# Designing a minibinder against a YokE-like PH domain

A leucine projects from a short helix of the target, a YokE-like PH domain-containing protein from a Poribacteria bacterium, and both helices of a 71-residue minibinder close around it. Nearby, a long loop of the starting binder runs along the edge of a target strand. All structures and outcomes here are computed, not measured, with each change judged by how a prediction model scores the interface.

Target sequence: MVEFDLLPERIKEIILKMLSPGEGVRMCFMAKGSLSKDFIVITDKRVFIVDERRMGGWVYANVKGDIPIADITEIEMKRGVVDRLLGQSSLSLKLEGYEYLIDKAPSGEAKKAFELITSIMEAGGQDQHSRGQV

Starting binder: DRLALAAIALPEALYNYYYYGDSPEEFRANVERIIAYANGEDEEEEEYVENAEVTTVGGLTTVRRRRRHHQ

Here is the predicted structure of the unmutated complex.
Amino acid sequence: MVEFDLLPERIKEIILKMLSPGEGVRMCFMAKGSLSKDFIVITDKRVFIVDERRMGGWVYANVKGDIPIADITEIEMKRGVVDRLLGQSSLSLKLEGYEYLIDKAPSGEAKKAFELITSIMEAGGQDQHSRGQV
Amino acid sequence: DRLALAAIALPEALYNYYYYGDSPEEFRANVERIIAYANGEDEEEEEYVENAEVTTVGGLTTVRRRRRHHQ
């Protein structure tokens, strides 16, 4: 797990501008998705997916996802054989008509993120919870 | 089929080391797991999937969790 204060300054600045009053950061981690690292920031109510882009010698923060947890219909964590050999897992965040993939995250971080997001999803429901864990 | 999966994993371990900056310790651990798997010294593992899904039954909204394995 990465401390929010230790994220690149460009990433911290854009996240702080996007937070609502009273919204707290719960977890941060990195995934090896594309050509640059993806920084994942989970708050009390949202998931941010941010990377750094290079354009004509400039480096800037790019928000790939700003995902209200209340809008998530399904979260899926997957680890195939190759993922296991590399100590990695993926997370899929599914909404109506959209899917965000967080690929090649350290398996421990992926598990923690899965549990945190699921707990926030469960807290948003006022009804009885069901668990089908094995 | 173990050799085929090891052949997919090894280039990725190299890419992680050279491009994404995995530590030498991480790289060594990855390579050791790949070699053990290729040699049959690793327990066979099916694909592991865990999910949590918002469902509605009889007008009630709940979050349902599932864990799946392939044989």
């Amino acid at each position: 797990m990465v401390e929010f204060d230790l994220l690149p300054e460009r990433i911290k600045e854009i996240i702080l501008k996007m937070l609502s009053p009273g919204e707290g950061v719960r977890m941060c981690f990195m995934a090896k998705g594309s050509l640059s690292k993806d920084f994942i920031v989970i708050t009390d109510k949202r998931v941010f997916i941010v990377d750094e882009r290079r354009m004509g010698g400039w480096v800037y923060a790019n928000v790939k996802g700003d995902i209200p947890i209340a809008d998530i219909t399904e979260i899926e964590m997957k680890r195939g054989v190759v993922d296991r050999l590399l100590g990695q897992s993926s997370l899929s965040l599914k909404l109506e008509g959209y899917e965000y993939l967080i690929d090649k995250a350290p398996s421990g971080e992926a598990k923690k993120a899965f549990e945190l997001i699921t707990s926030i999803m469960e807290a948003g429901g006022q009804d009885q919870h069901s668990r089908g864990q094995v | 089929d173990r050799l085929a999966l090891a052949a997919i994993a090894l280039p990725e371990a190299l890419y992680n080391y050279y491009y994404y900056g995995d530590s030498p310790e991480e790289f060594r651990a990855n390579v050791e797991r790949i070699i053990a798997y290729a040699n049959g010294e690793d327990e066979e593992e099916e694909e592991y999937v865990e999910n949590a899904e918002v469902t509605t039954v009889g007008g009630l909204t709940t979050v349902r969790r599932r864990r799946r394995h392939h044989q």

## Round 1: Y37V and V63Q

Together, Y37V and V63Q have a strongly negative predicted effect. In the starting binder, Y37 of the second helix rests against that leucine, target L85, and its neighbour V81, while V63 of the second strand meets target M121 and E122. The variant cannot be placed reliably. Valine may be too short to replace the aromatic ring, but glutamine also removes a hydrophobic side chain, so either could be responsible.

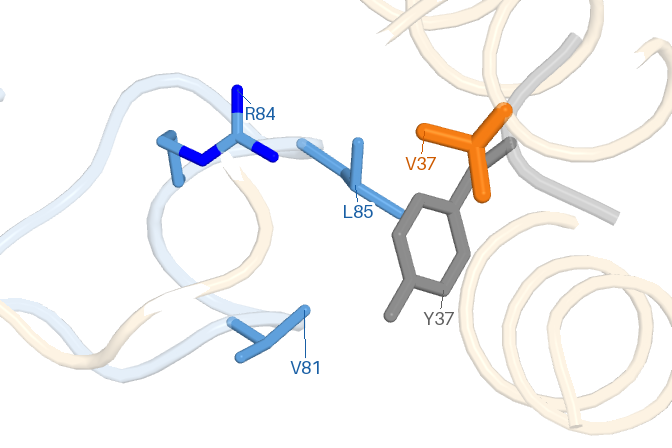
Y37V beside target V81, R84 and L85, with the old side chain gray, the new one orange and target residues blue. Throughout, dashed lines are the polar contacts of just the one model drawn; the text counts only contacts that most of the models share.

## Round 2: N16H and E47D

The variant with N16H and E47D is inferior by the score. Histidine in the first helix keeps the contact with target K32 and adds a hydrogen bond to target Q88. In the loop, the shorter aspartate gives up a salt bridge with target K78 and lies against target G80 and V81. That lost charge pair may outweigh the gain.

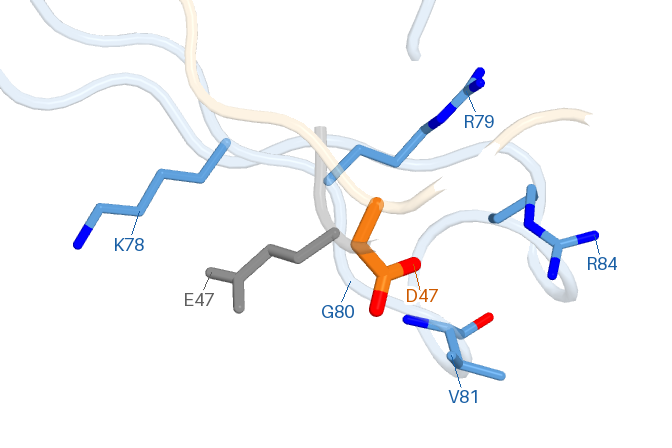
E47D among target K78, R79, G80, V81 and R84.

## Round 3: D42E and L60R

D42E and L60R leave the score essentially unchanged, and neither is kept. Either acid at loop position 42 forms a salt bridge with target R84, suggesting some tolerance for length. On the second strand, leucine's contact with target D127 gives way to an arginine that only grazes target H129.

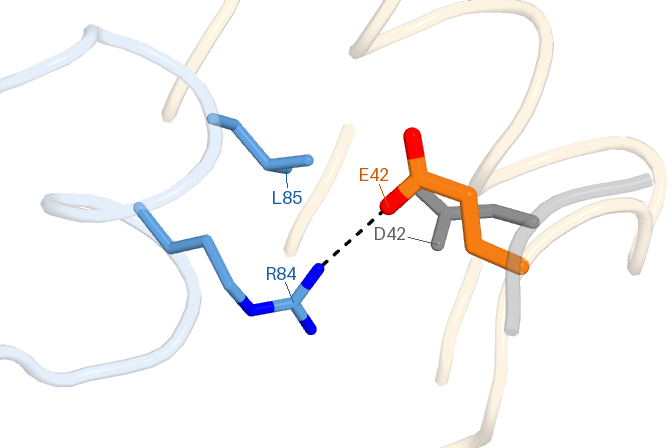
D42E next to target R84 and L85.

## Round 4: R33M and R65N

R33M with R65N is predicted to weaken binding. From the second helix, R33 lies against target L85 and donates a hydrogen bond to its backbone; methionine cannot make that bond and hardly reaches the leucine. On the second strand, asparagine loses R65's salt bridge with target E115 and most of its contact with target T118. Both losses plausibly contribute.

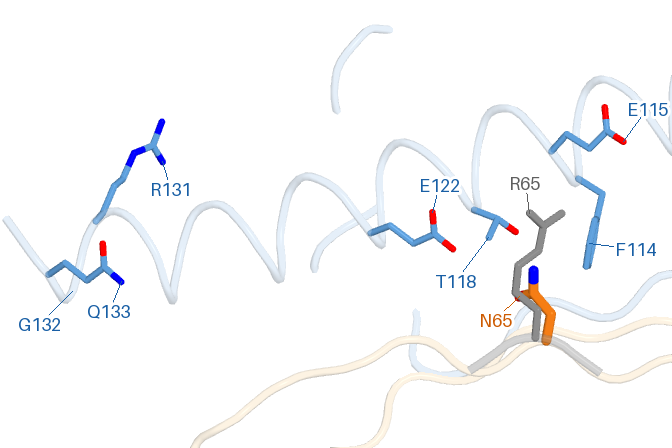
R65N with target F114, E115, T118 and E122.

## Round 5: N16Q and E50W

The predicted effect of N16Q and E50W is neutral, so the starting design stays. Q16 adds a hydrogen bond to target Q88. In the loop, tryptophan preserves the backbone bond to target M77 and the contact with target F114. It sheds both a salt bridge with target K111 and a repulsive approach to target E115, effects that may cancel.

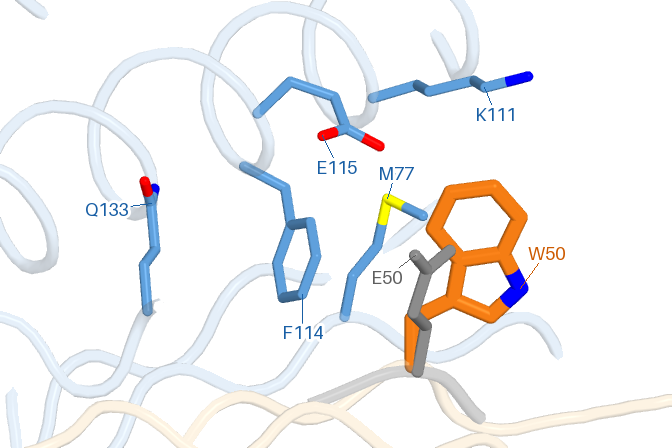
E50W near target M77, K111, F114 and E115.

## Round 6: L5I and R33I

By the score, L5I with R33I is far inferior. Position 5 in the first helix still touches target V81, and I33 still touches target L85, but the hydrogen bond to that leucine's backbone is gone. Binder I34 also loses its contact with the leucine, and salt bridges to target R79 and R84 disappear. Isoleucine branches close to the backbone, and two such substitutions may disturb how the helices sit.

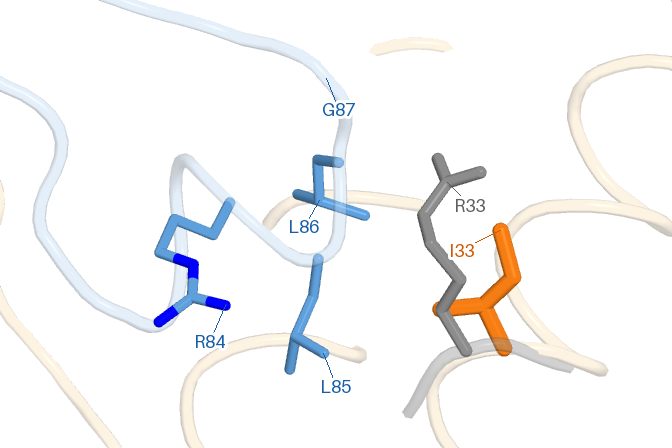
R33I facing target R84, L85, L86 and G87.

## Round 7: E45M and V54L

E45M and V54L are predicted to weaken binding greatly. Loop residue E45 pairs with target R79 and R84, whereas methionine offers only nonpolar contact with target V81, R84 and L85. On the first strand, position 54 loses its backbone bond to target T73. The binder shifts and its D42 parts from target R84, so the added hydrophobic contact seems a poor exchange for these polar links.

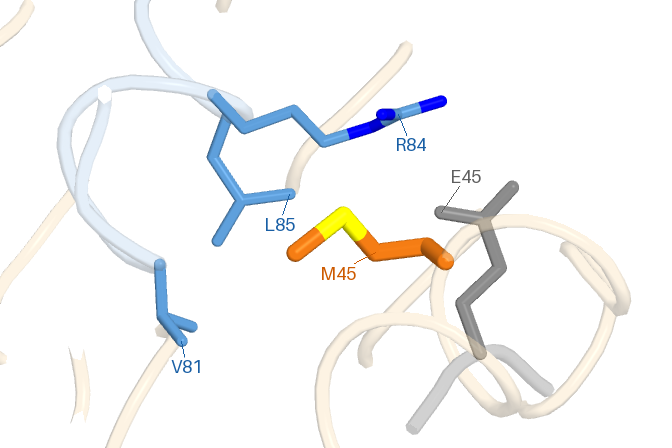
E45M by target V81, R84 and L85, with the old binder superimposed on the new pose.

## Round 8: N30Q and E50Q

N30Q and E50Q have a positive predicted effect, and this variant becomes the best design so far. On the second helix, the longer Q30 stays against target L86 and reaches its backbone with a hydrogen bond. Q50 abandons the contacts glutamate made with target M77, K111 and F114.

The binder also settles differently. Its loop leaves the target's strand edge, with V49 and A52 now against target F114, and its second strand moves in, pairing the backbone of T61 with target R79. The benefit could come from this rearrangement, the new bond at Q30, or both.

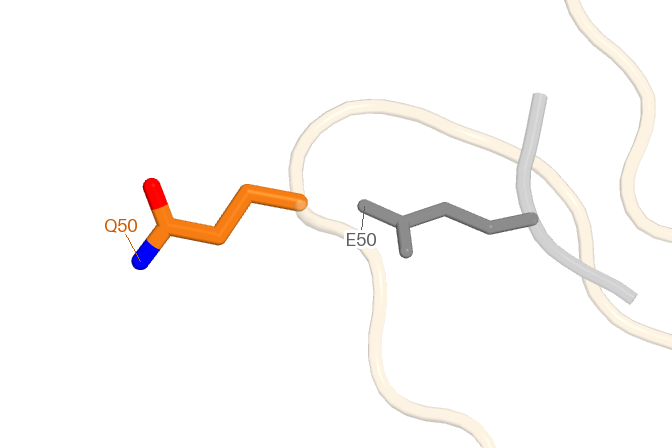
E50Q with the old binder superimposed on the new pose and no target residue near enough to draw.

## Round 9: R33V and L60K

Adding R33V and L60K gives a design far inferior by the score. Before the changes, R33 bonds to the backbone of target L85 and the relocated L60 lies along target R79; afterwards, no dependable binding arrangement emerges. Valine cannot supply the hydrogen bond, and lysine would bring positive charge near an arginine, so both are suspect.

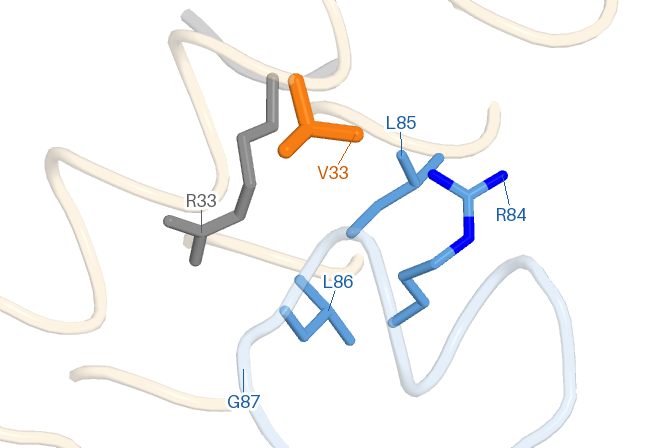
R33V near target R84, L85, L86 and G87, with the variant overlaid on the earlier pose.

## Round 10: R33Q and E43Y

For R33Q with E43Y, the predicted effect is sharply negative. The binder's position is again uncertain. Loop residue E43 only brushes target R84 beforehand, which points toward position 33: glutamine can donate hydrogen bonds but lacks arginine's reach and charge. Harm from the bulky tyrosine cannot be excluded.

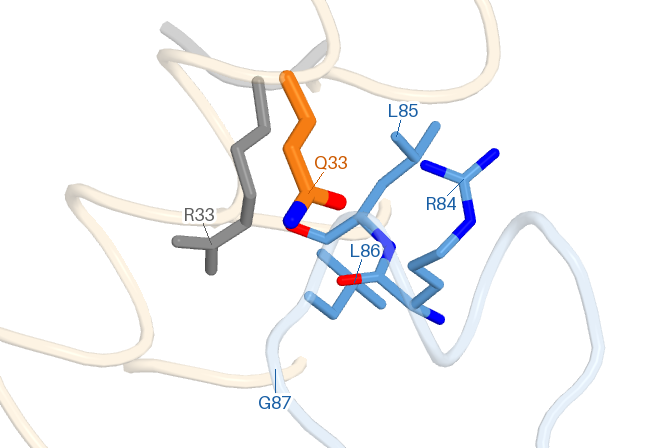
R33Q overlaid on the earlier pose, alongside target R84, L85, L86 and G87.

## Round 11: R65Y

R65Y alone is predicted to strengthen binding and is carried forward. Since the rearrangement, binder position 65 pairs its backbone with target I75 and lays its side chain against target I75, F114 and T118. Tyrosine retains all this, adds packing against target M121 and E122, and replaces the salt bridge to E122 with a hydrogen bond. Its ring probably fills this largely nonpolar groove better, while its hydroxyl suits the acid at the rim.

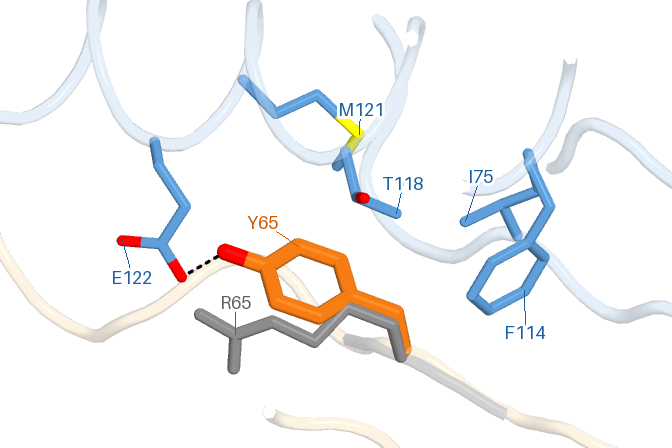
R65Y amid target I75, F114, T118, M121 and E122.

## Round 12: T61Y and H70D

With T61Y and H70D, predicted binding is about the same, and the changes are set aside. Y61 keeps the backbone pairing with target R79 and adds side-chain contact. Near the binder's end, D70 loses histidine's hydrogen bond to the backbone of target G125, and binder Q30 also loses its bond to target L86. Gains and losses may balance.

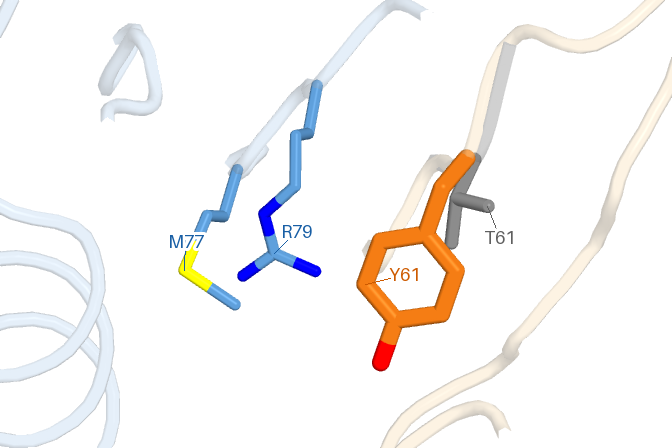
T61Y beside target M77 and R79.

## Round 13: A52V and V63L

A52V with V63L scores as inferior to the best design so far. Both larger side chains still meet target F114. L63, however, keeps only its backbone bond with target M77, and binder V49 and Y65 lose touch with target F114. Extra bulk appears to crowd neighbours away from an already well-covered ring.

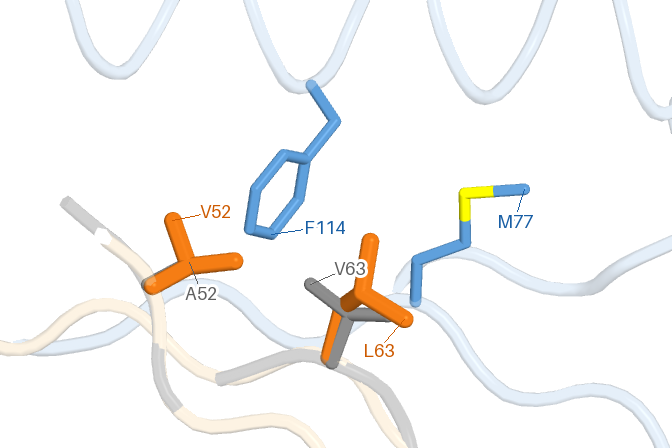
V63L and A52V around target M77 and F114.

## Round 14: R33E

The single change R33E has a negative predicted effect. Arginine here bonds to the backbones of target R84 and L85, while glutamate keeps only the packing against L85. Backbone carbonyls at the end of a helix favor a positively charged donor, which would explain why every variant replacing R33 fares poorly. Only this round isolates the position.

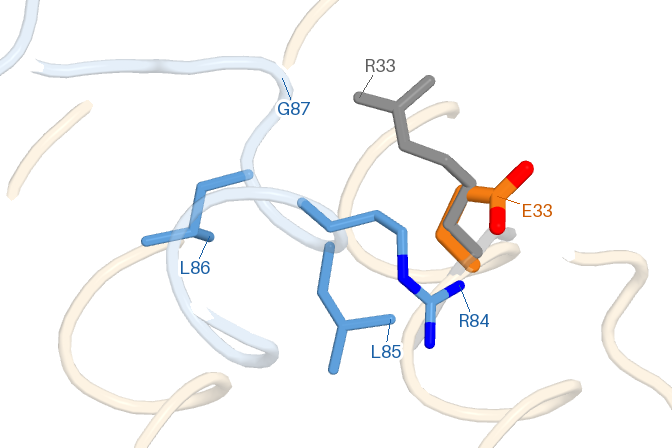
R33E opposite target R84, L85, L86 and G87.

## Round 15: D22N and Y65R

D22N and Y65R together are predicted to weaken binding. Neutralizing D22, in the loop between the binder's helices, removes its salt bridge with target K32. Restoring R65 recovers a salt bridge with target E122 but forfeits contact with target M121. Round 11 suggests that this reversal is costly in itself, leaving the share of D22N unclear.

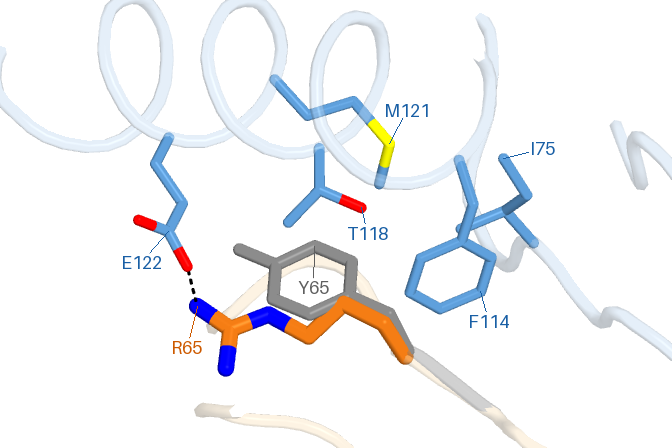
Y65R with target I75, F114, T118, M121 and E122.

## Round 16: N16Y and Y20R

The combination of N16Y and Y20R is superior by the score, and both first-helix changes are kept. Y16 retains target K32 and now both rests on and hydrogen-bonds to target Q88. R20 preserves the packing and backbone bond with target K32, while trading contact with target K37 for S36. Earlier variants bonded to target Q88 without an overall gain, so the ring's added packing may matter more, although neither change is tested alone.

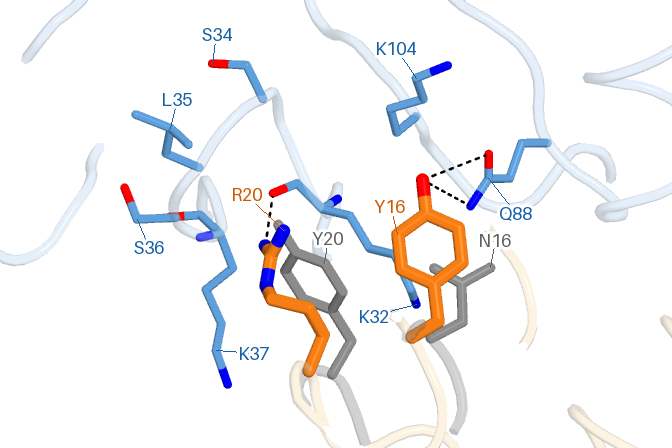
Y20R and N16Y near target K32, S36, K37 and Q88.

## Round 17: Y37E

On its own, Y37E is predicted to weaken binding severely and is discarded. Tyrosine covers target V81 and L85, and with glutamate in its place the binder finds no reliable position. A charged carboxylate is probably a poor partner for this hydrophobic patch, in keeping with the loss of the same ring in round 1.

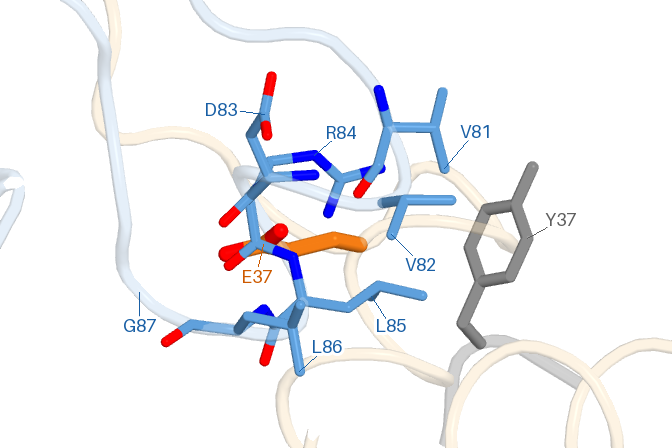
Y37E overlaid on the earlier pose, beside target residues V81 through G87.

## The resulting design

The best design overall comes from round 16 and carries N16Y, Y20R, N30Q, E50Q and R65Y. It is far superior to the start by the score, and its interface is predicted with confidence.

Final binder: DRLALAAIALPEALYYYYYRGDSPEEFRAQVERIIAYANGEDEEEEEYVQNAEVTTVGGLTTVRYRRRHHQ

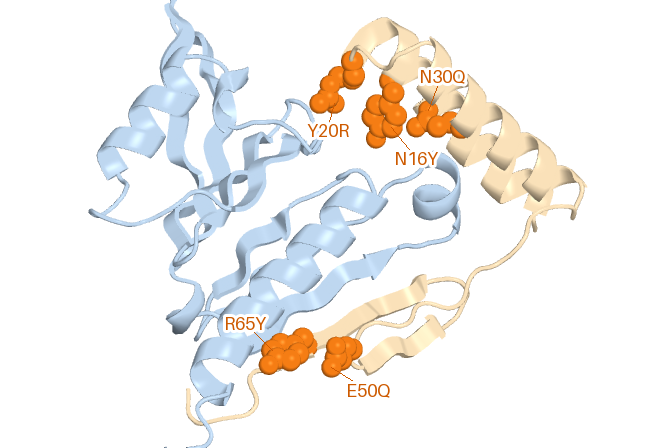
The whole final complex, with the target pale blue, the binder pale orange and side chains that differ from the start as orange spheres.

## What this target wants from a binder

At the target helix bearing V81, L85 and L86, the predictions favor hydrophobic cover together with hydrogen bonds to the backbone. Binder position 37 is best served by its aromatic ring and position 33 by arginine, each supported by a single change. L5, I8, A9 and I34 add nonpolar contact, and Q30 supplies another donor.

Along target T73 to R79, the predictions favor backbone pairing through binder positions 61, 63, 65 and 67. Tyrosine at 65 suits the groove between this strand and the adjacent target helix, while compact A52 and V63 leave room around target F114.

Near target K32 and Q88, the favored combination is tyrosine at binder position 16, arginine at 20 and an acid at 22. Acids at 42 and 47 complement target R84 and R79. The evidence for these positions comes only from paired changes and modelled contacts.

The predictions argue against replacing binder R33, putting an acid at 37, enlarging 52 and 63 together, or trading polar anchors for hydrophobic contact alone.